The starting design is a 65-residue minibinder that lays two helices against a DUF4258 domain-containing protein from Lachnospiraceae. All structures here are modeled, so every effect on binding is a prediction rather than a measurement.

Target sequence: MVNVTKHAYKRMKERCGYSKSTCQRMAEKAFAEGVSHADVSGRLDKYFYQLYCYDYSANNLRIYGEFVYVFSDHNLVTVMLLPNDLKNSVKKTMNIKRKVST

Starting design: QQQQQQQAAEILLRIAKMVEFFQNRIAKLEEDKNDELAKSAIEQLKQIMIDMIEMMLEQLKEAQQ

The binder's first helix rests Phe21 and Phe22 on target Cys53, while its Arg25 hydrogen-bonds to the nearby target backbone. In the connecting loop, Asp35 pairs with target Lys46. The second helix supplies most of the interface: Leu45 and Ile48 cover a hydrophobic patch formed by target Leu51, Val70 and Met80, and binder Asp51 forms salt bridges with target Arg11 and Arg15. Each step modifies the template, meaning the best design so far.

Step 1, Lys17Ser/Ile48Ala/Met52Arg, ranks far lower than the starting design. The variant cannot be placed reliably, so only the old contacts offer clues. Alanine shortens the side chain that covered target Val70 and Met80, and arginine puts a charge where methionine met target Ser57 and Val77. Either could spoil the packing.

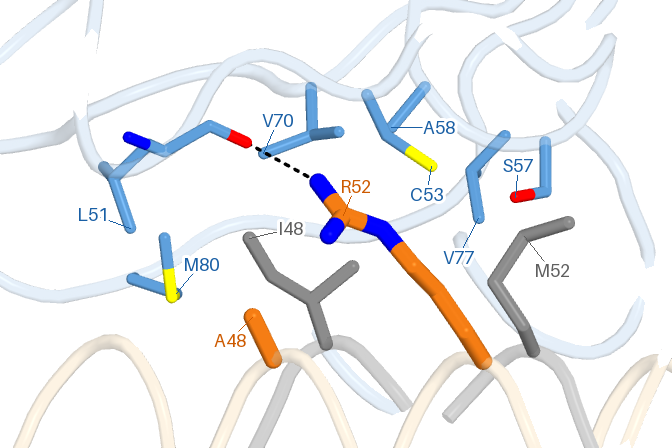
Met52Arg and Ile48Ala near target Val70, Val77 and Met80, with old side chains gray, new ones orange and target residues blue. Each close-up shows one of several predicted models, with close polar atoms joined by dashes; the description keeps to bonds found in a majority of the models.

Step 2, Asp35Glu/Asp51Asn, is computed to be strongly unfavorable, and its docking is uncertain. In the template, Asp51 hydrogen-bonds to target His7 and Thr78 as well as pairing with the arginines. Asparagine has a similar shape but no charge, making the loss of those salt bridges a plausible cause.

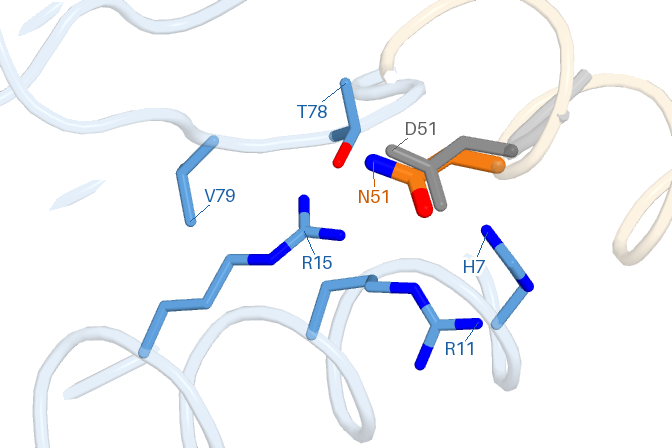
Asp51Asn, overlaid on the template pose, beside target Arg11 and Arg15.

In step 3, Ala41Tyr/Gln47Tyr/Glu58Thr is inferior by the score and yields no dependable placement. Binder Ala41 originally sits against target Gln50, and binder Gln47 against target Arg15 and Met80. Bulky aromatic rings may be hard to accommodate at one or both sites.

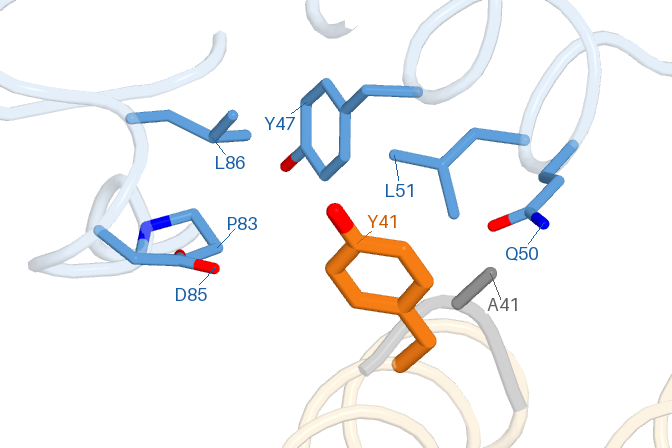
Ala41Tyr among target Tyr47, Gln50 and Leu51.

Step 4 introduces Phe21Leu/Asp51Asn/Glu58Leu and ranks far lower, again without a trustworthy pose. Asp51Asn has now accompanied a large drop with different partners. This strengthens the inference that the target's arginines favor a carboxylate here, although the substitution is not isolated.

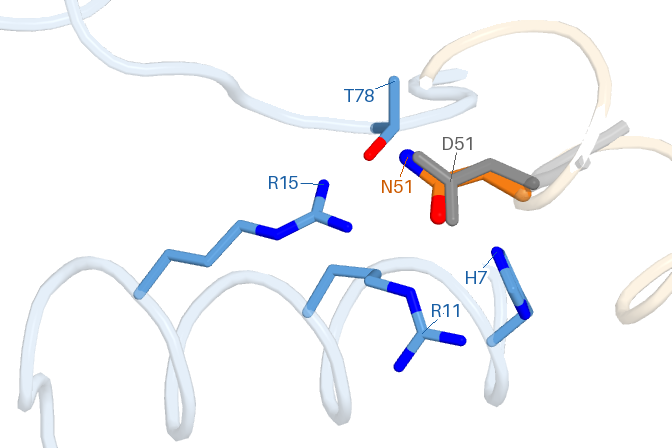
Asp51Asn, overlaid on the template pose, with target His7, Arg11, Arg15 and Thr78.

Step 5, Gln47Met/Met55Phe, is superior by the score and becomes the template. Met47 keeps glutamine's contacts with target Arg15 and Met80 but offers a more hydrophobic surface. Where Met55 lay against target His7, Phe55 reaches target Thr5, Asn75 and Val77. Better nonpolar packing at either position could explain the gain.

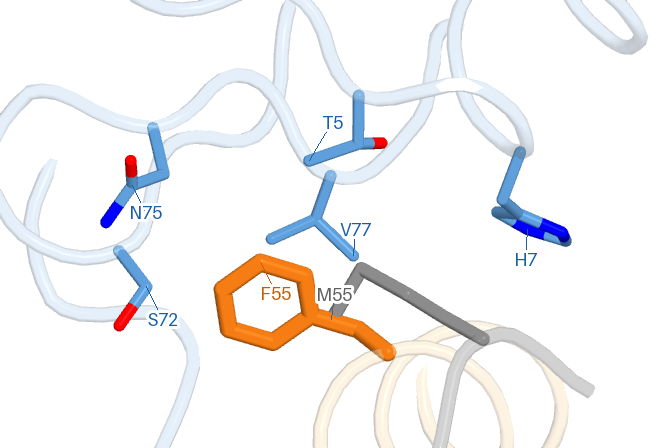
Met55Phe beside target Thr5, His7, Asn75 and Val77.

With Leu37Met/Ala41Arg, step 6 ranks about level with the template, which stays. Binder residue 37 gives up target Arg43, Lys46, Tyr47 and Leu86 for Asp85. Arg41 leaves target Gln50, lies against target Tyr47 and forms a salt bridge with the same aspartate. The new interactions may offset the lost ones.

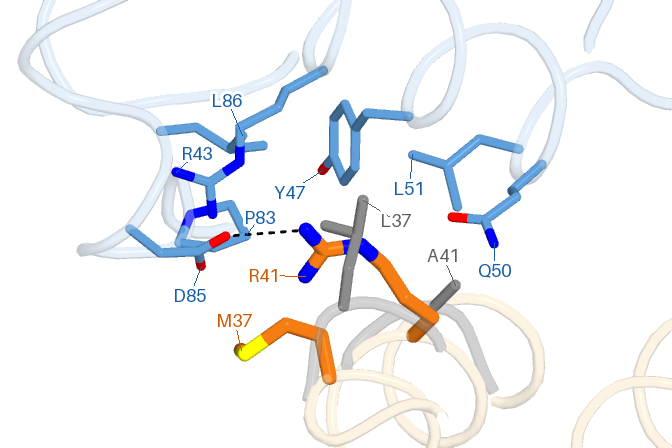
Leu37Met and Ala41Arg near target Tyr47, Asp85 and Leu86.

Step 7, Arg14Lys/Phe22Tyr/Glu54Ile, is computed to be favorable, and all three substitutions carry forward. Lys14, like the arginine, only grazes the target, and Tyr22 keeps a ring on target Cys53. Ile54 still rests on target His7 but loses glutamate's hydrogen bond to it. These contacts do not readily explain the improvement.

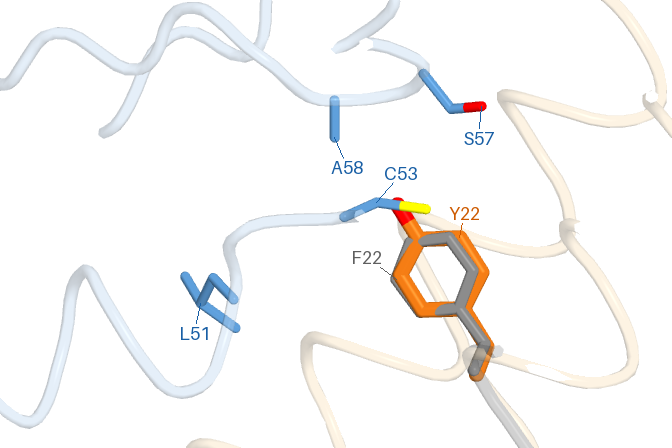
Phe22Tyr beside target Cys53, Ser57 and Ala58.

In step 8, Lys17Arg/Phe21Gly/Ile50Glu ranks higher and is adopted. Ile50 had no lasting contact, whereas Glu50 forms a salt bridge with target Arg11. Gly21 largely vacates target Cys53, against which binder Arg25 now settles, and Arg17 only brushes target Tyr56. The added charge pair is an attractive explanation, though the three effects cannot be separated.

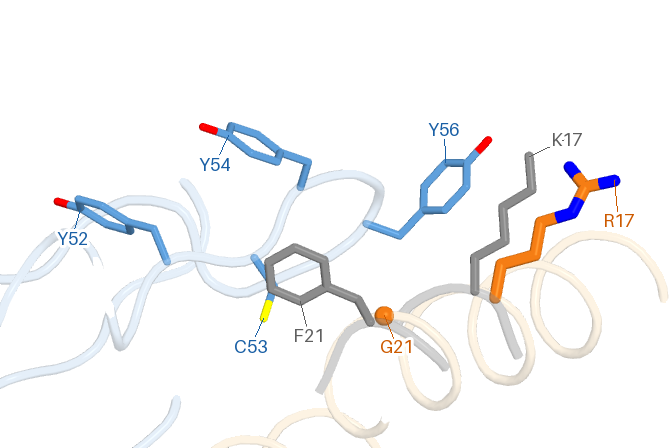
Phe21Gly and Lys17Arg near target Cys53 and Tyr56.

Step 9, Met18Leu/Asp35Asn/Met49Tyr, is far inferior to this new template by the score. Met18 spans target Tyr56 and Ser57, but leucine retains only the tyrosine. Neutral Asn35 loses the salt bridge to target Lys46, and binder Tyr49 finds no stable partner in compensation.

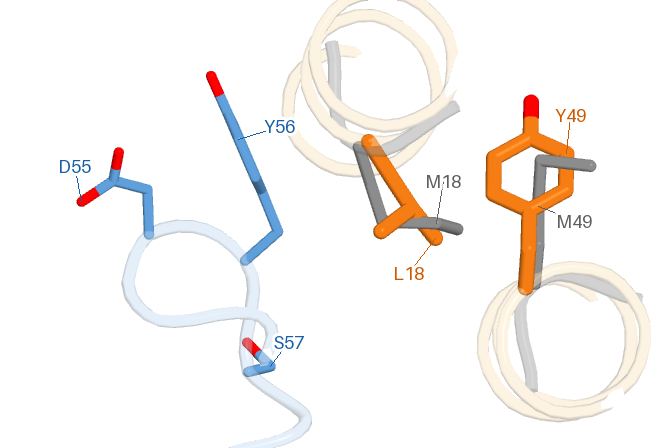
Met18Leu and Met49Tyr with target Asp55, Tyr56 and Ser57.

Step 10, Ile26Val/Lys28Glu/Met49Tyr, ranks far lower. Glu28 gains a hydrogen bond to target Tyr54, and binder Tyr49 now touches target Cys53, but binder Tyr22 and Arg25 both lose that cysteine. They also lose it in step 9, suggesting that the shared tyrosine disturbs the seating of the first helix.

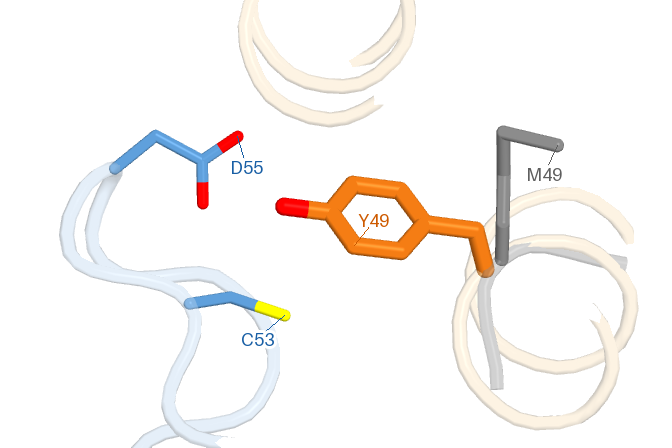
Met49Tyr near target Cys53 and Asp55.

The combination in step 11, Met18Leu/Asp35Asn/Ser40Glu, is computed to be unfavorable. Leu18 again misses target Ser57. Asn35 touches target Lys46 and hydrogen-bonds to target Gln50, and Glu40 meets target Pro83. These contacts apparently do not repay the loss of Asp35's salt bridge and of some packing by binder Leu37.

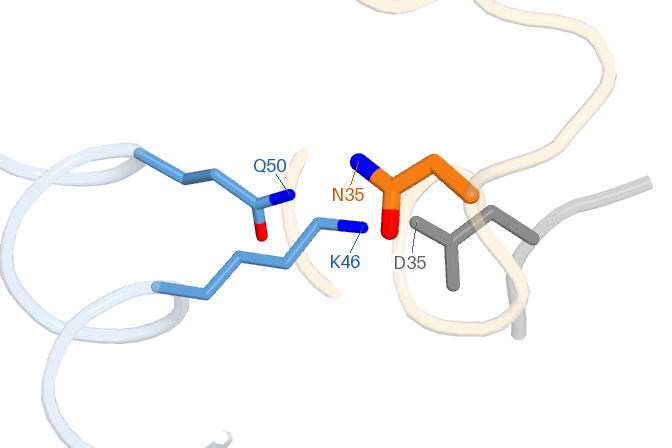
Asp35Asn beside target Lys46 and Gln50.

Step 12, Leu37Ile/Ile48Leu/Phe55Asn, ranks far below the template. Ile37 loses nearly all of leucine's contacts, and Leu48 keeps target Val70 but not Met80. Asn55 hydrogen-bonds to target Thr5 but abandons target Ser72 and Asn75, which the template's ring covers. Even exchanges between leucine and isoleucine may matter, because branching determines where a side chain reaches.

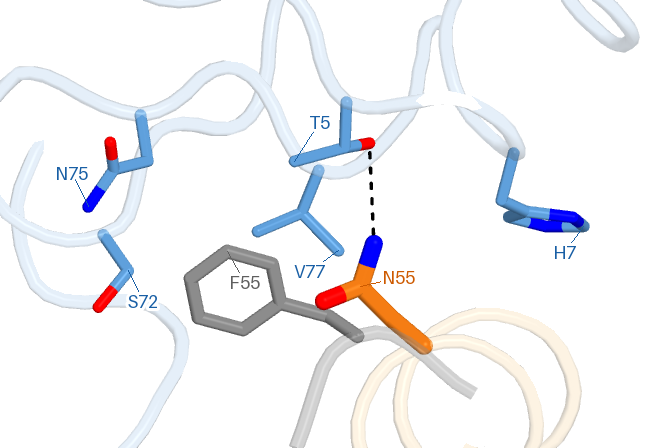
Phe55Asn among target Thr5, Ser72, Asn75 and Val77.

In step 13, Val19Thr/Gln23Lys leaves the ranking essentially unchanged and is not kept. Neither position engages the target consistently before or after substitution, which probably explains the tolerance.

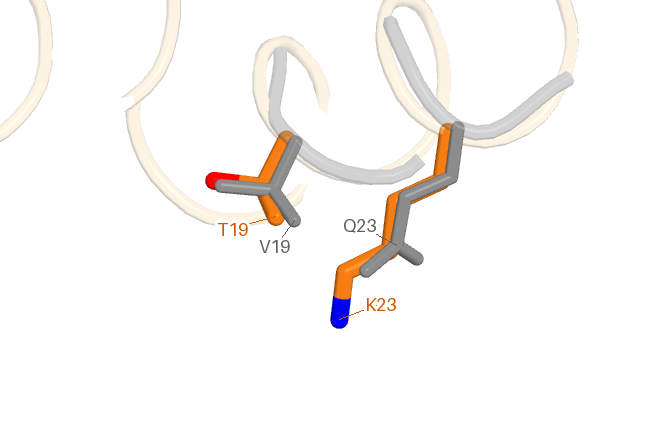
Val19Thr and Gln23Lys, with no target residue close enough to draw.

Step 14, Met18Phe/Met47Gly/Glu58Gln, is computed to be highly unfavorable. Phe18 fails to reproduce the flexible methionine's fit on target Tyr56 and Ser57, and Gly47 has no side chain to offer target Arg15 and Met80. Binder residue 58 is disengaged in both designs, so the lost methionines are the likelier causes.

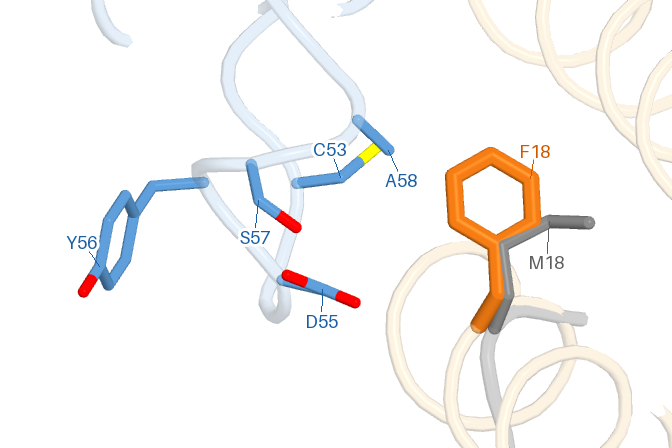
Met18Phe near target Cys53, Tyr56, Ser57 and Ala58.

For step 15, Tyr22Gln/Ile48Glu is markedly inferior by the score. In the current template, Tyr22 lies on target Cys53 and Ser57 and hydrogen-bonds to the backbone of target Ala58, while glutamine merely skims the cysteine. Glu48 hydrogen-bonds to target Asn59 but remains against target Val70 and Met80, where stripping water from a carboxylate is probably costly.

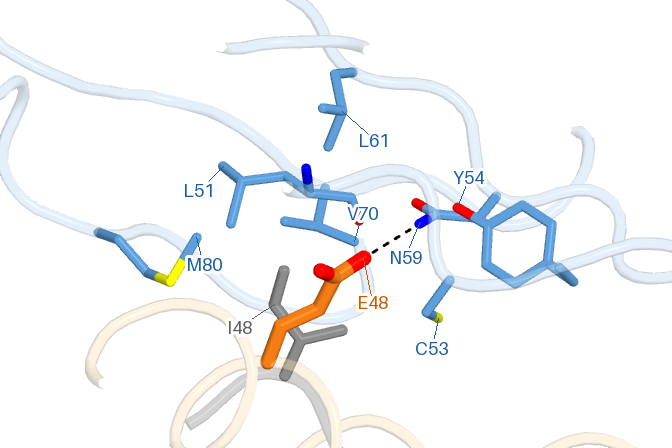
Ile48Glu among target Asn59, Val70 and Met80.

Step 16, Met18Leu/Asp35Asn/Ala41Leu, ranks lower. Leu41 adds target Tyr47 to alanine's contact with target Gln50, but Leu18 and Asn35 contribute little, and binder Leu37 loses target Arg43 and Lys46. The Met18Leu/Asp35Asn pair thus accompanies three declines, without revealing which member matters more.

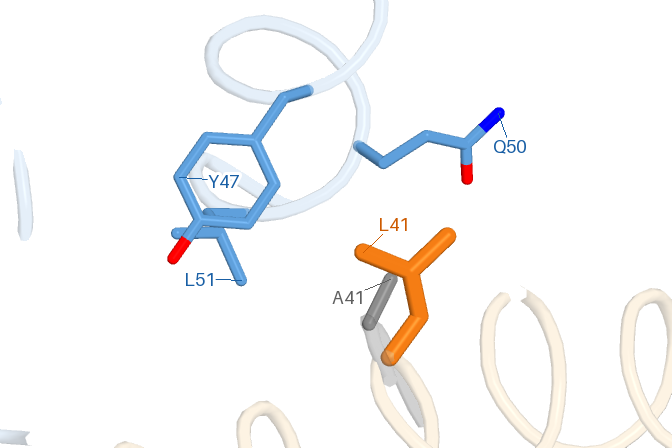
Ala41Leu beside target Tyr47, Gln50 and Leu51.

Step 17 makes Arg25Leu/Leu45Ile/Met47Leu and is inferior by the score. Leu25 reaches target Leu51, but its side chain cannot replace arginine's hydrogen bond to the backbone of target Tyr52. Ile45 preserves the contact with target Leu51, while Leu47 holds target Met80 and loses Arg15. Shorter reach at binder positions 25 and 47 may account for the decline.

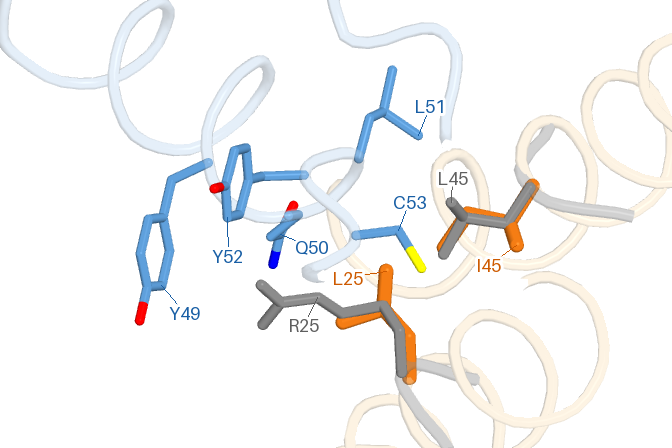
Arg25Leu and Leu45Ile near target Leu51, Tyr52 and Cys53.

Step 18, Ala38Val/Gln44Ser, is computed to be roughly neutral, and the template is retained. Ser44 keeps the hydrogen bond to target Tyr47 while losing glutamine's bond to the backbone of target Leu81, and Val38 stays clear of the target. Binder Asp35 also loses its salt bridge, suggesting that this pairing is not indispensable.

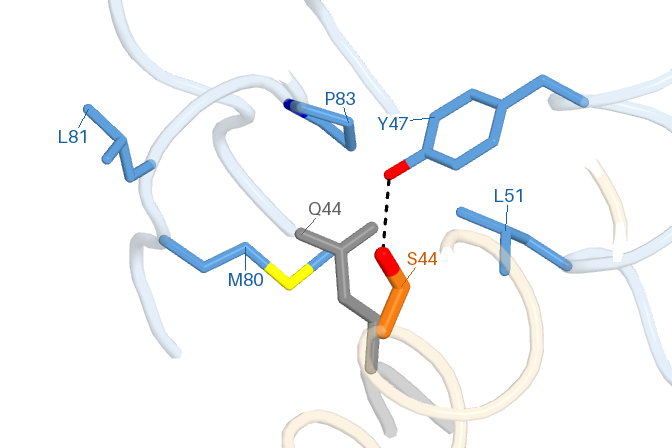
Gln44Ser beside target Tyr47, Met80 and Leu81.

The best design overall is the template from step 8, which ranks far higher than the start and has a confidently predicted interface. It combines Gln47Met/Met55Phe, Arg14Lys/Phe22Tyr/Glu54Ile and Lys17Arg/Phe21Gly/Ile50Glu.

Final design: QQQQQQQAAEILLKIARMVEGYQNRIAKLEEDKNDELAKSAIEQLKMIMEDMIIFMLEQLKEAQQ

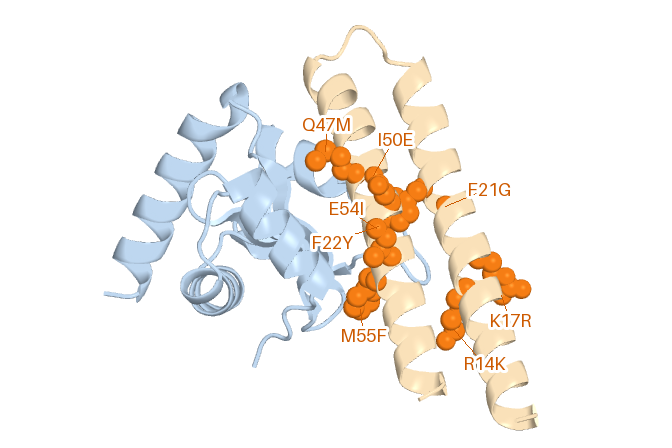
The final complex, with the target pale blue, the binder pale orange and side chains that differ from the start as orange spheres.

The predictions favor a second helix that joins acidic side chains to well-fitted hydrophobic ones, although each preference is inferred from grouped substitutions. Binder Asp51 pairs with target Arg11 and Arg15, supported by binder Glu50. The binder's Leu37, Leu45, Met47, Ile48 and Met52 provide nonpolar packing, its aromatic Phe55 covers the surface around target Val77, and its position 44 supplies a hydrogen bond to target Tyr47. On the first helix, the favored set is a flexible Met18 with Tyr22 and Arg25, both of which can hydrogen-bond to the target backbone, whereas position 21 needs no ring.

The predictions disfavor designs that neutralize binder Asp51, put charge at positions 48 or 52, shorten the side chains at 47, 48 or 55, replace Met18 with leucine or phenylalanine, or place tyrosine at 49. Against this target, a new hydrogen bond seldom appears to compensate for lost packing.